# Mutating an antibody Fv against a bacterial DNA repair methyltransferase

The target is bacterial methylated-DNA--[protein]-cysteine S-methyltransferase.

Target sequence: MEDNFRKKVLEVVKKIPRGKVLSYKQVAAKAGNFRAARAVGMIMKNNHDKNVPCHRVILSSGKLGGYNGNLGEKRALLRAEGYLK

Starting Fv, numbered sequentially along each of VH and VL: VH: QVQLVQSGAEVKKPGASVKVSCKASGYTFTDYYMHWVRQAPGQGLEWMGRINLPRDETKYAPRLQDRVTMTRDTSTSTVYMELSSLRSEDTAVYYCARSDLVNPEDYYWGQGTTVTVSS VL: DVVMTQSPLSLPVTLGQPASISCKSSQSLLDEGGINELNWFQQRPGQSPRRLIYEASNRASGVPDRFSGSGSGTDFTLKISRVEAEDVGVYYCMQDVDAISTFGQGTRLEIK

In silico complex, binder last:
């Protein structure tokens, strides 16, 4: 069931501290399916719960990634949190 | 007008080290990756590594990781690549190249630095 | 290690005719966002490389529309619809799907 995986993903992402990030692959692995990084991306894209810090999930390449043209906001949030200097 | 200006040509003996600089201008220095790519005479491009400038974090090609170091100096907007224990097969043109952490369109190359390793 | 294999390695072309270069990767180049992290670079004789194509199919700024890229996953193609004299040089594909990038061997395009 994808619903159980989605819940595990959201719990993993909620635990990412301010100033830190995980990659989509790392989140997928911690949520129990290391091959599901694309599904993590879709879950983050569709998430509307402001208590889930989706901006702290980035591509394994180190690029920030993004959807809907909000990459400037993600960069600003990560800089404000001290992840980007 | 983004510019990447590299240091001048170097001639080295085997066993020495070389440190090539790449000075960036025309933009905010810390928002990018800086890659190093080399090209031996008559050969193809070989990616050596990159530094994540806002993180000051490096990744190196596994073949070179024991000999290459990349550093930054934000006060002078300069990135350095140092290659140690030089061999004749390290003779090449060394390029820096900039890519953006976010905007995939931005990609620029320095002019290249010739390093010759000969006895 | 993602191995990038280009074919052909040497490509003689008549002016005005089309050219096609293949690039195959040992692993999928799709990133976590579903984007193919495949670049094409051109290196003219005596010059630094310049990027032609990013994300498999997007032309970089200033690149003529006779250049196009296509493909997904592990198989990619660069096409030049009508080769011009200025297109002489070596063409490289490069992946940057993970933190370590790799180039193909290069394809030397020459006018015959």
């Amino acid at each position: 069931m994808e619903d159980n995986f989605r819940k595990k993903v959201l719990e993993v992402v909620k635990k990412i501290p301010r100033g830190k990030v995980l990659s989509y692959k790392q989140v997928a692995a911690k949520a129990g399916n290391f091959r599901a990084a694309r599904a993590v991306g879709m879950i983050m894209k569709n998430n509307h719960d402001k208590n889930v810090p989706c901006h702290r999930v980035i591509l394994s390449s180190g690029k920030l990634g993004g959807y809907n043209g909000n990459l400037g906001e993600k960069r600003a949030l990560l800089r404000a949190e001290g992840y980007l200097k | 007008q983004v510019q990447l200006v590299q240091s001048g040509a170097e001639v080295k003996k085997p066993g020495a080290s070389v440190k090539v600089s790449c000075k960036a201008s025309g933009y905010t220095f810390t928002d990018y990756y800086m890659h190093w790519v080399r090209q031996a005479p008559g050969q193809g491009l070989e990616w050596m590594g990159r530094i994540n400038l806002p993180r000051d974090e490096t990744k190196y090609a596994p073949r070179l990781q024991d000999r290459v170091t990349m550093t930054r100096d934000t006060s002078t907007s300069t990135v350095y690549m140092e290659l140690s224990s030089l061999r004749s097969e390290d003779t090449a043109v060394y390029y820096c190249a900039r890519s953006d952490l976010v905007n995939p369109e931005d990609y620029y190359w320095g002019q290249g630095t010739t390093v010759t390793v000969s006895s | 290690d993602v191995v990038m294999t280009q074919s052909p390695l040497s490509l003689p072309v008549t002016l005005g005719q089309p050219a096609s270069i293949s690039c195959k990767s040992s692993q999928s180049l799709l990133d976590e966002g579903g984007i193919n992290e495949l670049n094409w670079f051109q290196q003219r004789p005596g010059q630094s490389p310049r990027r032609l194509i990013y994300e498999a199919s997007n032309r970089a700024s200033g690149v003529p529309d006779r250049f196009s890229g296509s493909g997904s996953g592990t198989d990619f193609t660069l096409k030049i619809s009508r080769v011009e004299a200025e297109d002489v040089g070596v063409y490289y594909c490069m992946q940057d799907v993970d933190a370590i990038s790799t180039f193909g061997q290069g394809t030397r395009l020459e006018i015959k």

All structures and outcomes here are computed predictions, and none has been confirmed by experiment.

## Round 1: VH arginine 55 to lysine

Problem: VH Arg55 rests against target Tyr83 and hydrogen-bonds to its backbone. What does lysine do here?

Solution: Computed binding drops sharply, and the Fv cannot be placed reliably. Positive charge alone seems insufficient without arginine's reach and flat guanidinium group. The starting Fv remains the working design.

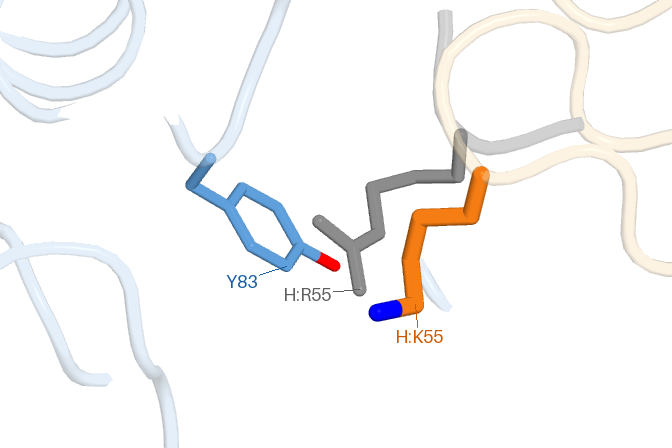
VH arginine 55 to lysine beside target Tyr83, with the old side chain gray, the new orange and the target blue. Here and below, any dashes link polar atoms that lie close in one sampled model; the text counts only contacts that most of the models share.

## Round 2: VL aspartate 31 to phenylalanine

Problem: VL Asp31 lies against target Leu59. How does phenylalanine fare?

Solution: It is predicted to weaken binding greatly and is dropped. No dependable structure emerges, but the ring may be too bulky, even beside a hydrophobic neighbour.

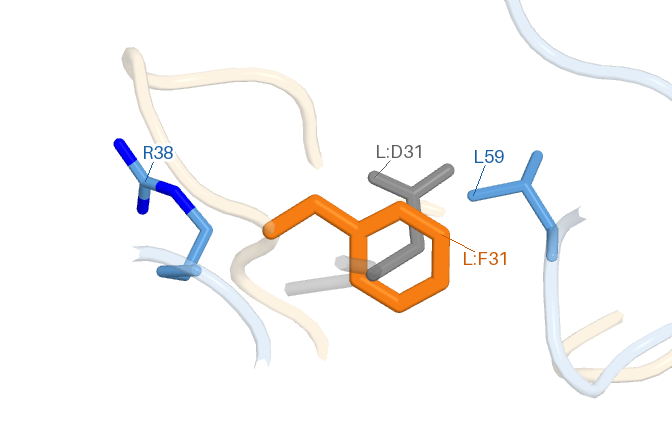
VL aspartate 31 to phenylalanine, overlaid on the earlier pose, near target Arg38 and Leu59.

## Round 3: VL glutamate 32 to proline

Problem: VL Glu32 touches target Tyr24, Lys25, Ala37, Leu59 and Ser60, hydrogen-bonding to that serine's side chain and backbone. What if it becomes proline?

Solution: Computed binding falls steeply, so glutamate stays. The pose is uncertain; proline cannot supply those side-chain hydrogen bonds and may distort the loop.

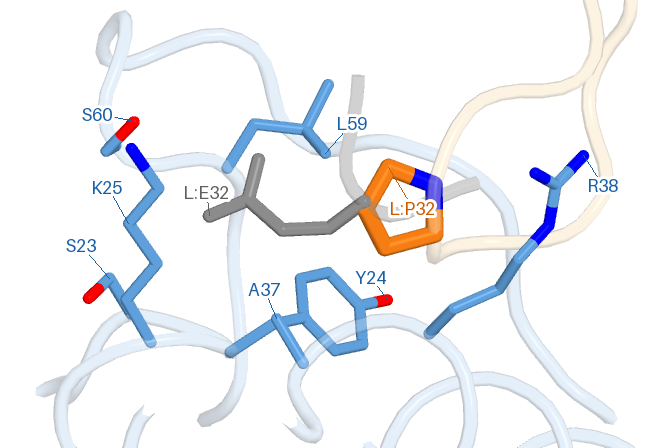
VL glutamate 32 to proline among target Tyr24, Lys25, Leu59 and Ser60.

## Round 4: VL glutamate 32 to aspartate

Problem: What happens when the same VL Glu32, bonded to target Ser60, becomes aspartate?

Solution: Predicted binding goes down, and glutamate again stays. The contacts are unresolved, but since the charge is unchanged, length probably matters.

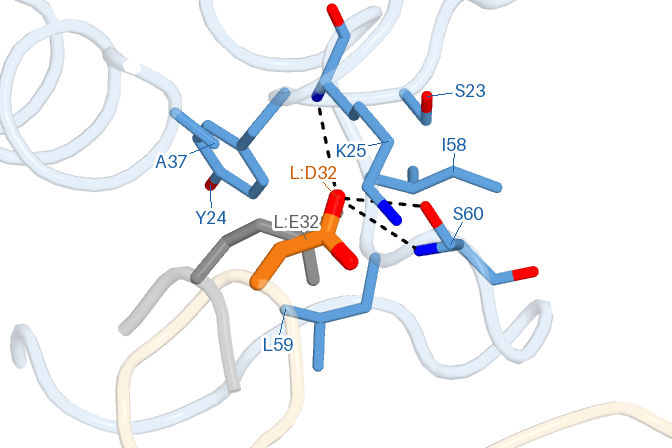
VL glutamate 32 to aspartate among target Tyr24, Lys25, Leu59 and Ser60.

## Round 5: VL glutamate 37 to aspartate and VL aspartate 98 to glutamine

Problem: VL Glu37 forms a salt bridge with target Lys63, and VL Asp98 with target Lys25. What follows from changing both?

Solution: The pair is predicted to weaken binding severely and is discarded. No reliable pose remains. Shortening one acid and neutralizing the other could disrupt either bridge.

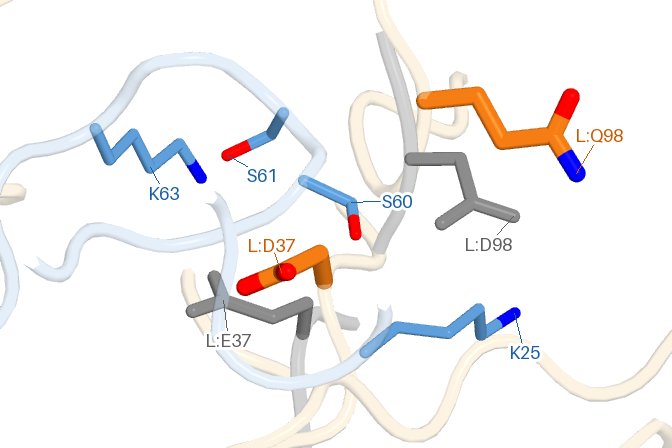
VL glutamate 37 to aspartate and aspartate 98 to glutamine near target Lys25 and Lys63.

## Round 6: VH tyrosine 33 to asparagine and VL alanine 99 to proline

Problem: VH Tyr33 covers target Gly62 and hydrogen-bonds to the backbone of Ser61, Gly62 and Lys63. VL Ala99 grazes target Ser60 and Ser61. How do the replacements compare?

Solution: Computed binding declines, and neither is kept. With the placement unclear, either the lost ring or a stiffened VL loop could be responsible.

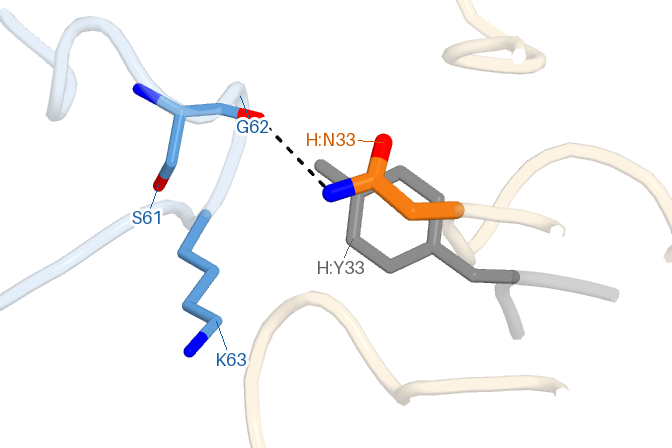
VH tyrosine 33 to asparagine beside target Ser61, Gly62 and Lys63.

## Round 7: VL glycine 33 to threonine

Problem: VL Gly33 only brushes target Leu59. What does threonine change?

Solution: Computed binding rises greatly, and the mutation joins the working design. VL Thr33 nestles against target Tyr24, while VH Asp31 gains packing with target Arg75. A small side chain probably fills unused space and settles the wider interface.

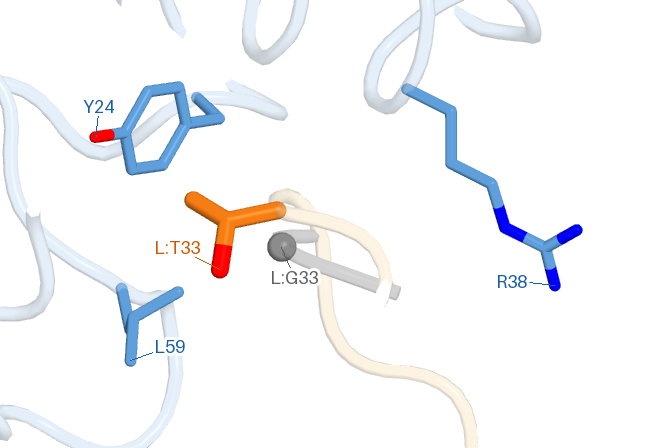
VL glycine 33 to threonine near target Tyr24, Arg38 and Leu59.

## Round 8: VL aspartate 31 to asparagine

Problem: VL Asp31 still contacts target Leu59. How does its neutral counterpart perform?

Solution: Asparagine is predicted to weaken binding and is set aside. It touches the same leucine, so contacts do not explain the loss.

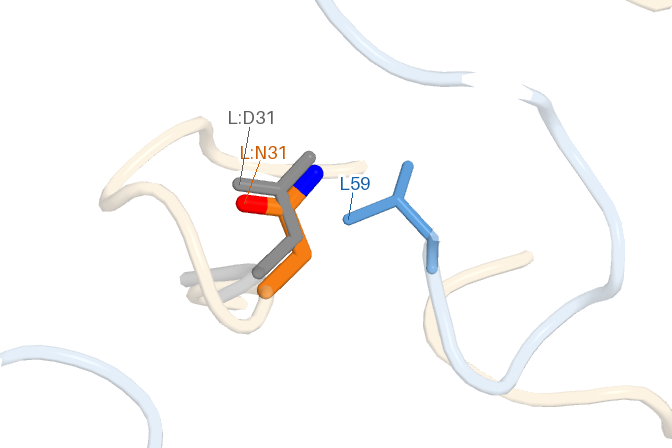
VL aspartate 31 to asparagine beside target Leu59.

## Round 9: VL isoleucine 100 to threonine

Problem: VL Ile100 has no lasting contact with the target. What is threonine's effect?

Solution: Computed binding goes down, so isoleucine stays. Threonine makes no consistent contact either, suggesting an indirect cause such as altered loop support.

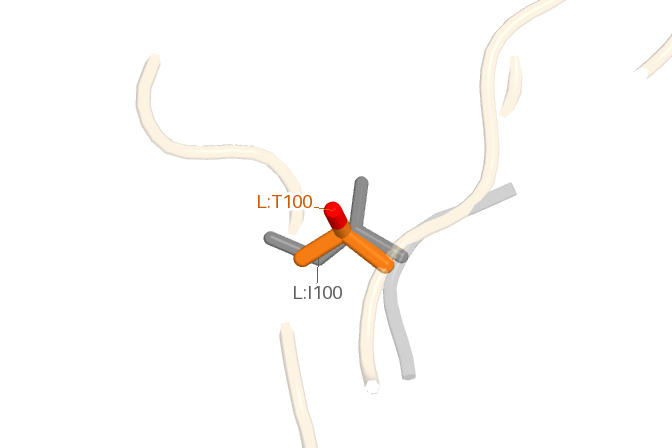
VL isoleucine 100 to threonine, with no target residue close enough to draw.

## Round 10: VH leucine 101 to glycine

Problem: VH Leu101 meets target Leu64 through packing and a backbone-to-backbone hydrogen bond. What happens with glycine?

Solution: Predicted binding weakens, and leucine is retained. The backbone bond survives, but the packing disappears. VH Asp31 also loses its packing with target Arg75, and VH Tyr33 its bond to target Ser61. Leucine likely provides both hydrophobic contact and a steadier loop.

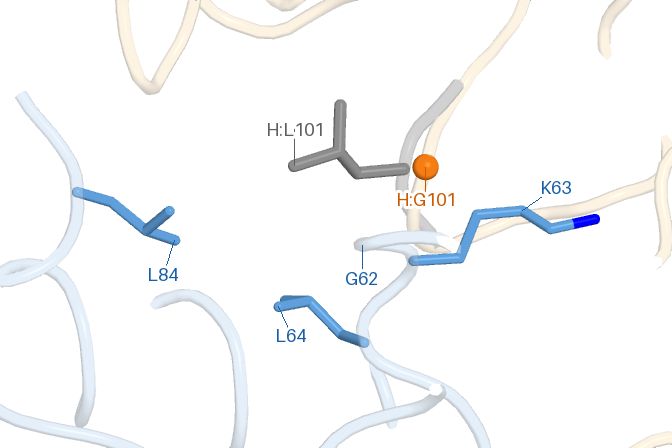
VH leucine 101 to glycine near target Gly62, Lys63, Leu64 and Leu84.

## Round 11: VH asparagine 103 to tyrosine

Problem: VH Asn103 does not consistently touch the target. How does tyrosine fare?

Solution: It lowers computed binding and is dropped. The ring does reach target Leu71, so the contacts leave this result unexplained.

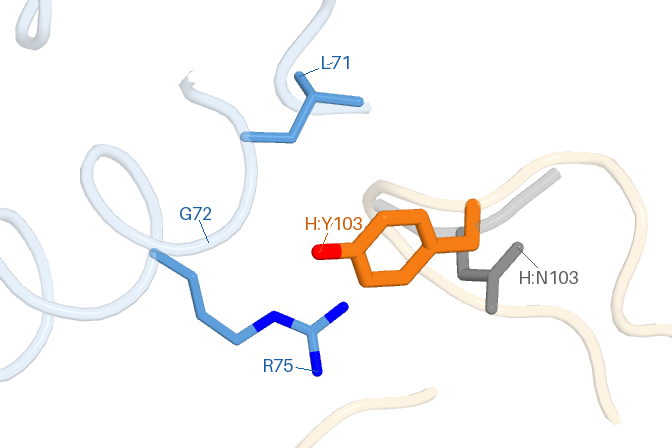
VH asparagine 103 to tyrosine near target Leu71, Gly72 and Arg75.

## Round 12: VH arginine 55 to leucine and VL aspartate 96 to glutamate

Problem: VH Arg55 lies against target Tyr83 and Leu84, bonding to the tyrosine's backbone. VL Asp96 salt-bridges target Lys63. What do these mutations do together?

Solution: They are predicted to weaken binding, and neither is kept. VL Glu96 retains the bridge and adds packing, whereas VH Leu55 keeps only its packing with target Tyr83. The lost arginine contacts are a plausible cause, though not an isolated one.

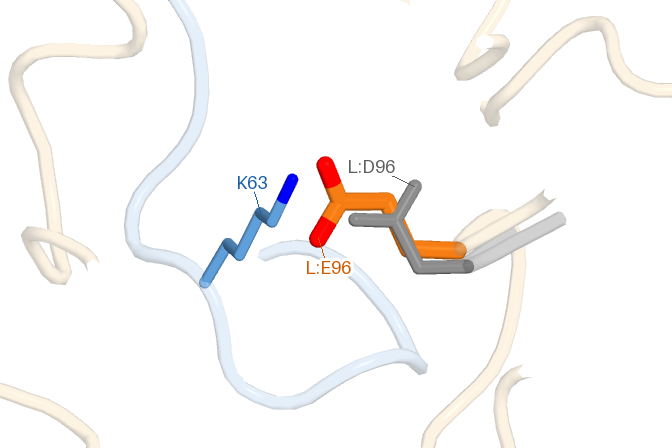
VL aspartate 96 to glutamate beside target Lys63.

## Round 13: VH valine 102 to aspartate and VL threonine 33 to tyrosine

Problem: VH Val102 sits among target Leu64, Leu71 and Arg75, and VL Thr33 against target Tyr24. What results from replacing both?

Solution: Computed binding plunges, leaving no trustworthy pose, and both are discarded. A charge among leucines or crowding by the large ring could each account for it.

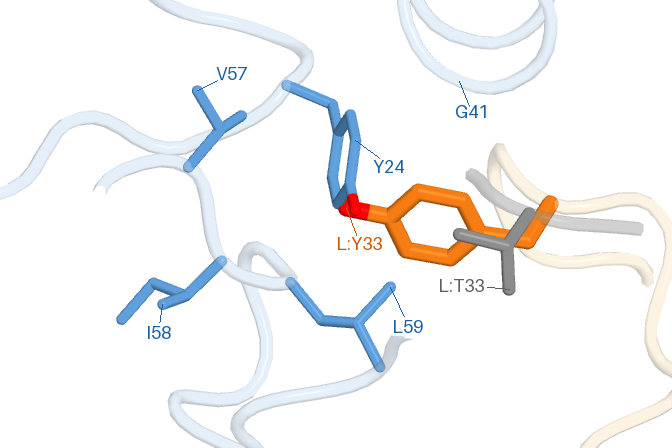
VL threonine 33 to tyrosine, overlaid on the earlier pose, near target Tyr24 and Leu59.

## Round 14: VH aspartate 31 to histidine and VH proline 54 to tyrosine

Problem: VH Asp31 salt-bridges target Arg75 and Arg79. VH Pro54 touches target Leu84 and shares a backbone hydrogen bond with target Lys85. How do two aromatic replacements compare?

Solution: Predicted binding goes down, and the working design stands. VH His31 hydrogen-bonds to target Arg79 and the Lys85 backbone, and VH Tyr54 contacts target Tyr83 and Leu84. These gains probably cannot offset losing the salt bridges and some bonds from VH Tyr33 and Arg55 to the target backbone.

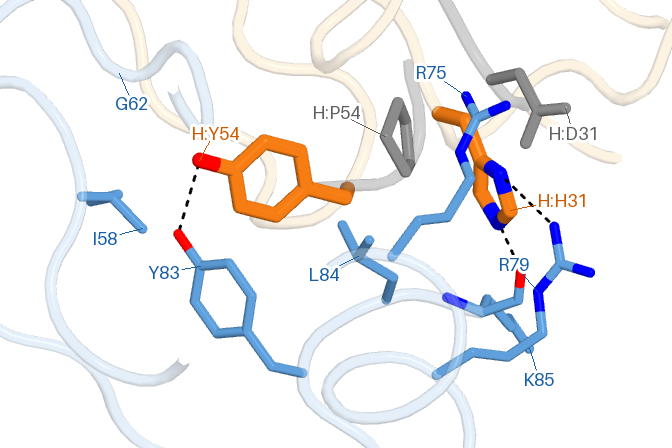
VH aspartate 31 to histidine and proline 54 to tyrosine near target Arg75, Arg79, Tyr83, Leu84 and Lys85.

## Round 15: VH tyrosine 33 to phenylalanine and VL aspartate 31 to asparagine

Problem: VH Tyr33 hydrogen-bonds to the target backbone from Ser61 to Lys63, and VL Asp31 touches target Leu59. What follows from removing the hydroxyl and the charge?

Solution: The pair is predicted to strengthen binding, and both enter the working design. VH Phe33 gives up those bonds but lies against target Gly62 and Lys63. VL Asn31 keeps its leucine contact, and VH Thr30 gains a backbone hydrogen bond to target Arg79. Since asparagine alone was unfavorable in round 8, phenylalanine likely drives the gain, perhaps by seating the ring more snugly.

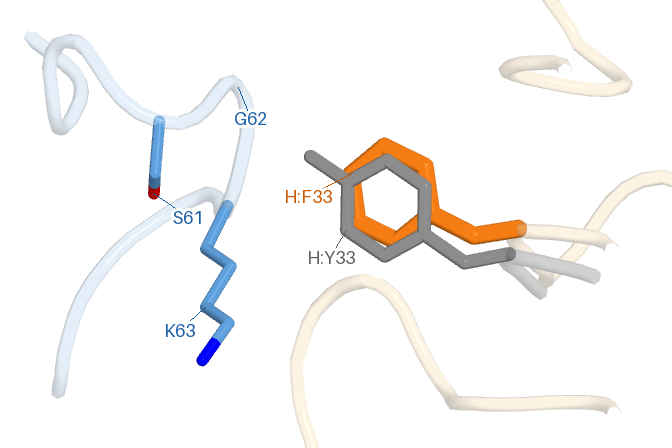
VH tyrosine 33 to phenylalanine beside target Ser61, Gly62 and Lys63.

## Round 16: VH proline 54 to threonine

Problem: VH Pro54 contacts target Leu84 and the Lys85 backbone. What does threonine do?

Solution: Computed binding falls, so proline stays. Threonine keeps both partners, but VH Thr30 loses its bond to target Arg79, and VH Asp31 and Arg55 stop packing against target Arg75 and Leu84, respectively. Proline's rigidity may position these neighbours.

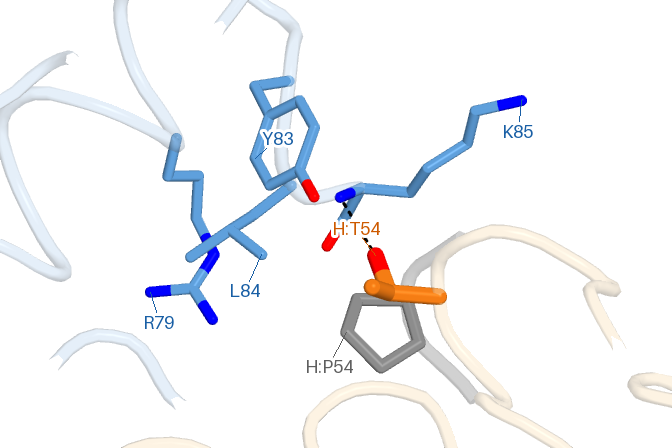
VH proline 54 to threonine near target Arg79, Tyr83, Leu84 and Lys85.

## Round 17: VH aspartate 100 to asparagine and VH valine 102 to threonine

Problem: VH Asp100 salt-bridges target Arg75, and VH Val102 touches target Leu64, Leu71 and Arg75. How do similarly shaped replacements fare?

Solution: Computed binding is essentially unchanged, and the working design stands. The bridge disappears, while VH Thr102 keeps the leucine contacts and hydrogen-bonds to target Arg75. VL Asp98 also gains a bond to target Ser60. Gains and losses may cancel.

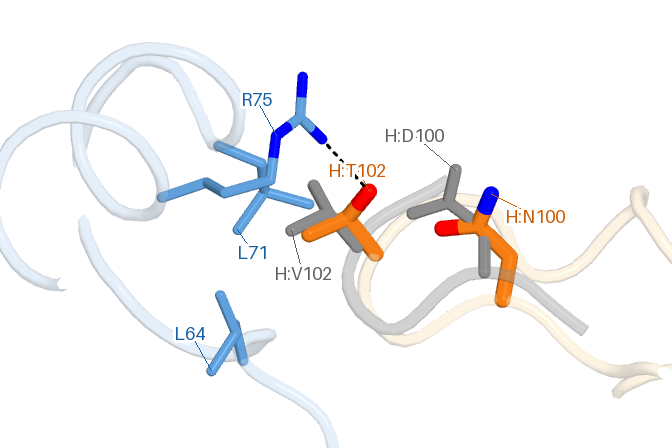
VH aspartate 100 to asparagine and valine 102 to threonine near target Leu64, Leu71 and Arg75.

## Round 18: VH phenylalanine 33 to tyrosine and VL asparagine 31 to isoleucine

Problem: VH Phe33 covers target Gly62 and Lys63, and VL Asn31 meets target Leu59. What happens when both change?

Solution: Predicted binding drops sharply, with no settled pose, and neither is kept. Tyrosine allowed a defined interface earlier, so the branched, nonpolar isoleucine is the likelier cause.

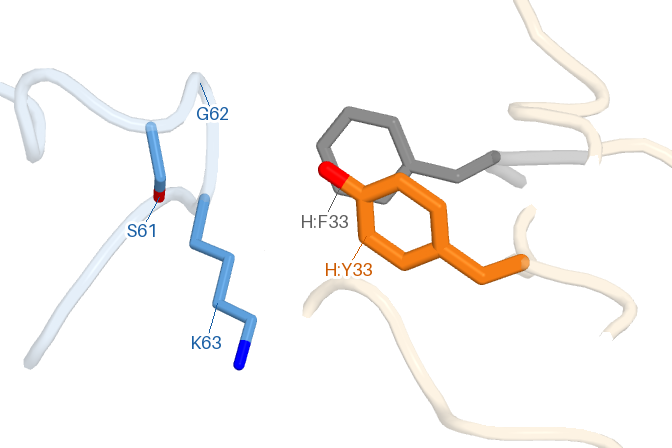
VH phenylalanine 33 to tyrosine beside target Ser61, Gly62 and Lys63.

## The final design

The best design comes from round 15 and carries VH tyrosine 33 to phenylalanine, VL aspartate 31 to asparagine and VL glycine 33 to threonine. Its interface is modelled with confidence, and it is predicted to bind far more strongly than the starting Fv.

Final sequence: VH: QVQLVQSGAEVKKPGASVKVSCKASGYTFTDYFMHWVRQAPGQGLEWMGRINLPRDETKYAPRLQDRVTMTRDTSTSTVYMELSSLRSEDTAVYYCARSDLVNPEDYYWGQGTTVTVSS VL: DVVMTQSPLSLPVTLGQPASISCKSSQSLLNETGINELNWFQQRPGQSPRRLIYEASNRASGVPDRFSGSGSGTDFTLKISRVEAEDVGVYYCMQDVDAISTFGQGTRLEIK

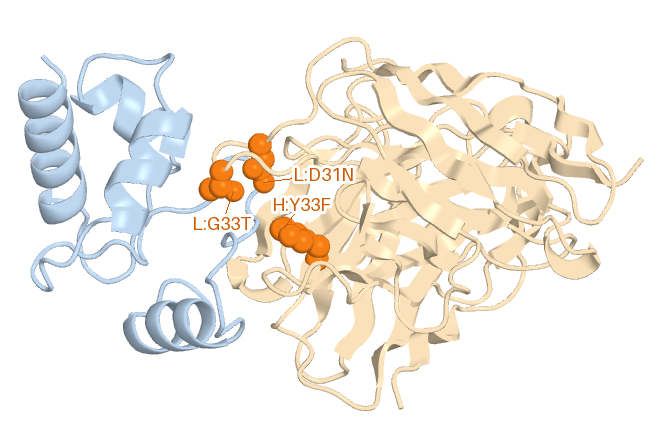
The final complex, with the target pale blue, the binder pale orange and the changed side chains as orange spheres.

## What does this target want from a binder?

The predictions favor acids facing the target's basic residues: VH Asp31 at Arg75 and Arg79, VL Glu37 and Asp96 at Lys63, and VL Asp98 at Lys25, although these were mutated only in pairs. They also favor glutamate's reach at VL 32, arginine at VH 55 and rigid proline at VH 54.

For packing, they favor compact threonine at VL 33 against target Tyr24 and phenylalanine at VH 33 over target Gly62 and Lys63, the latter tested only alongside VL Asn31. Around target Leu64 and Leu71, they prefer leucine at VH 101 and a small branched residue at VH 102.

They disfavor bulky nonpolar residues at VL 31, shortening side chains that reach the target backbone, and assuming that positions without steady contacts, such as VL Ile100 and VH Asn103, are free to change.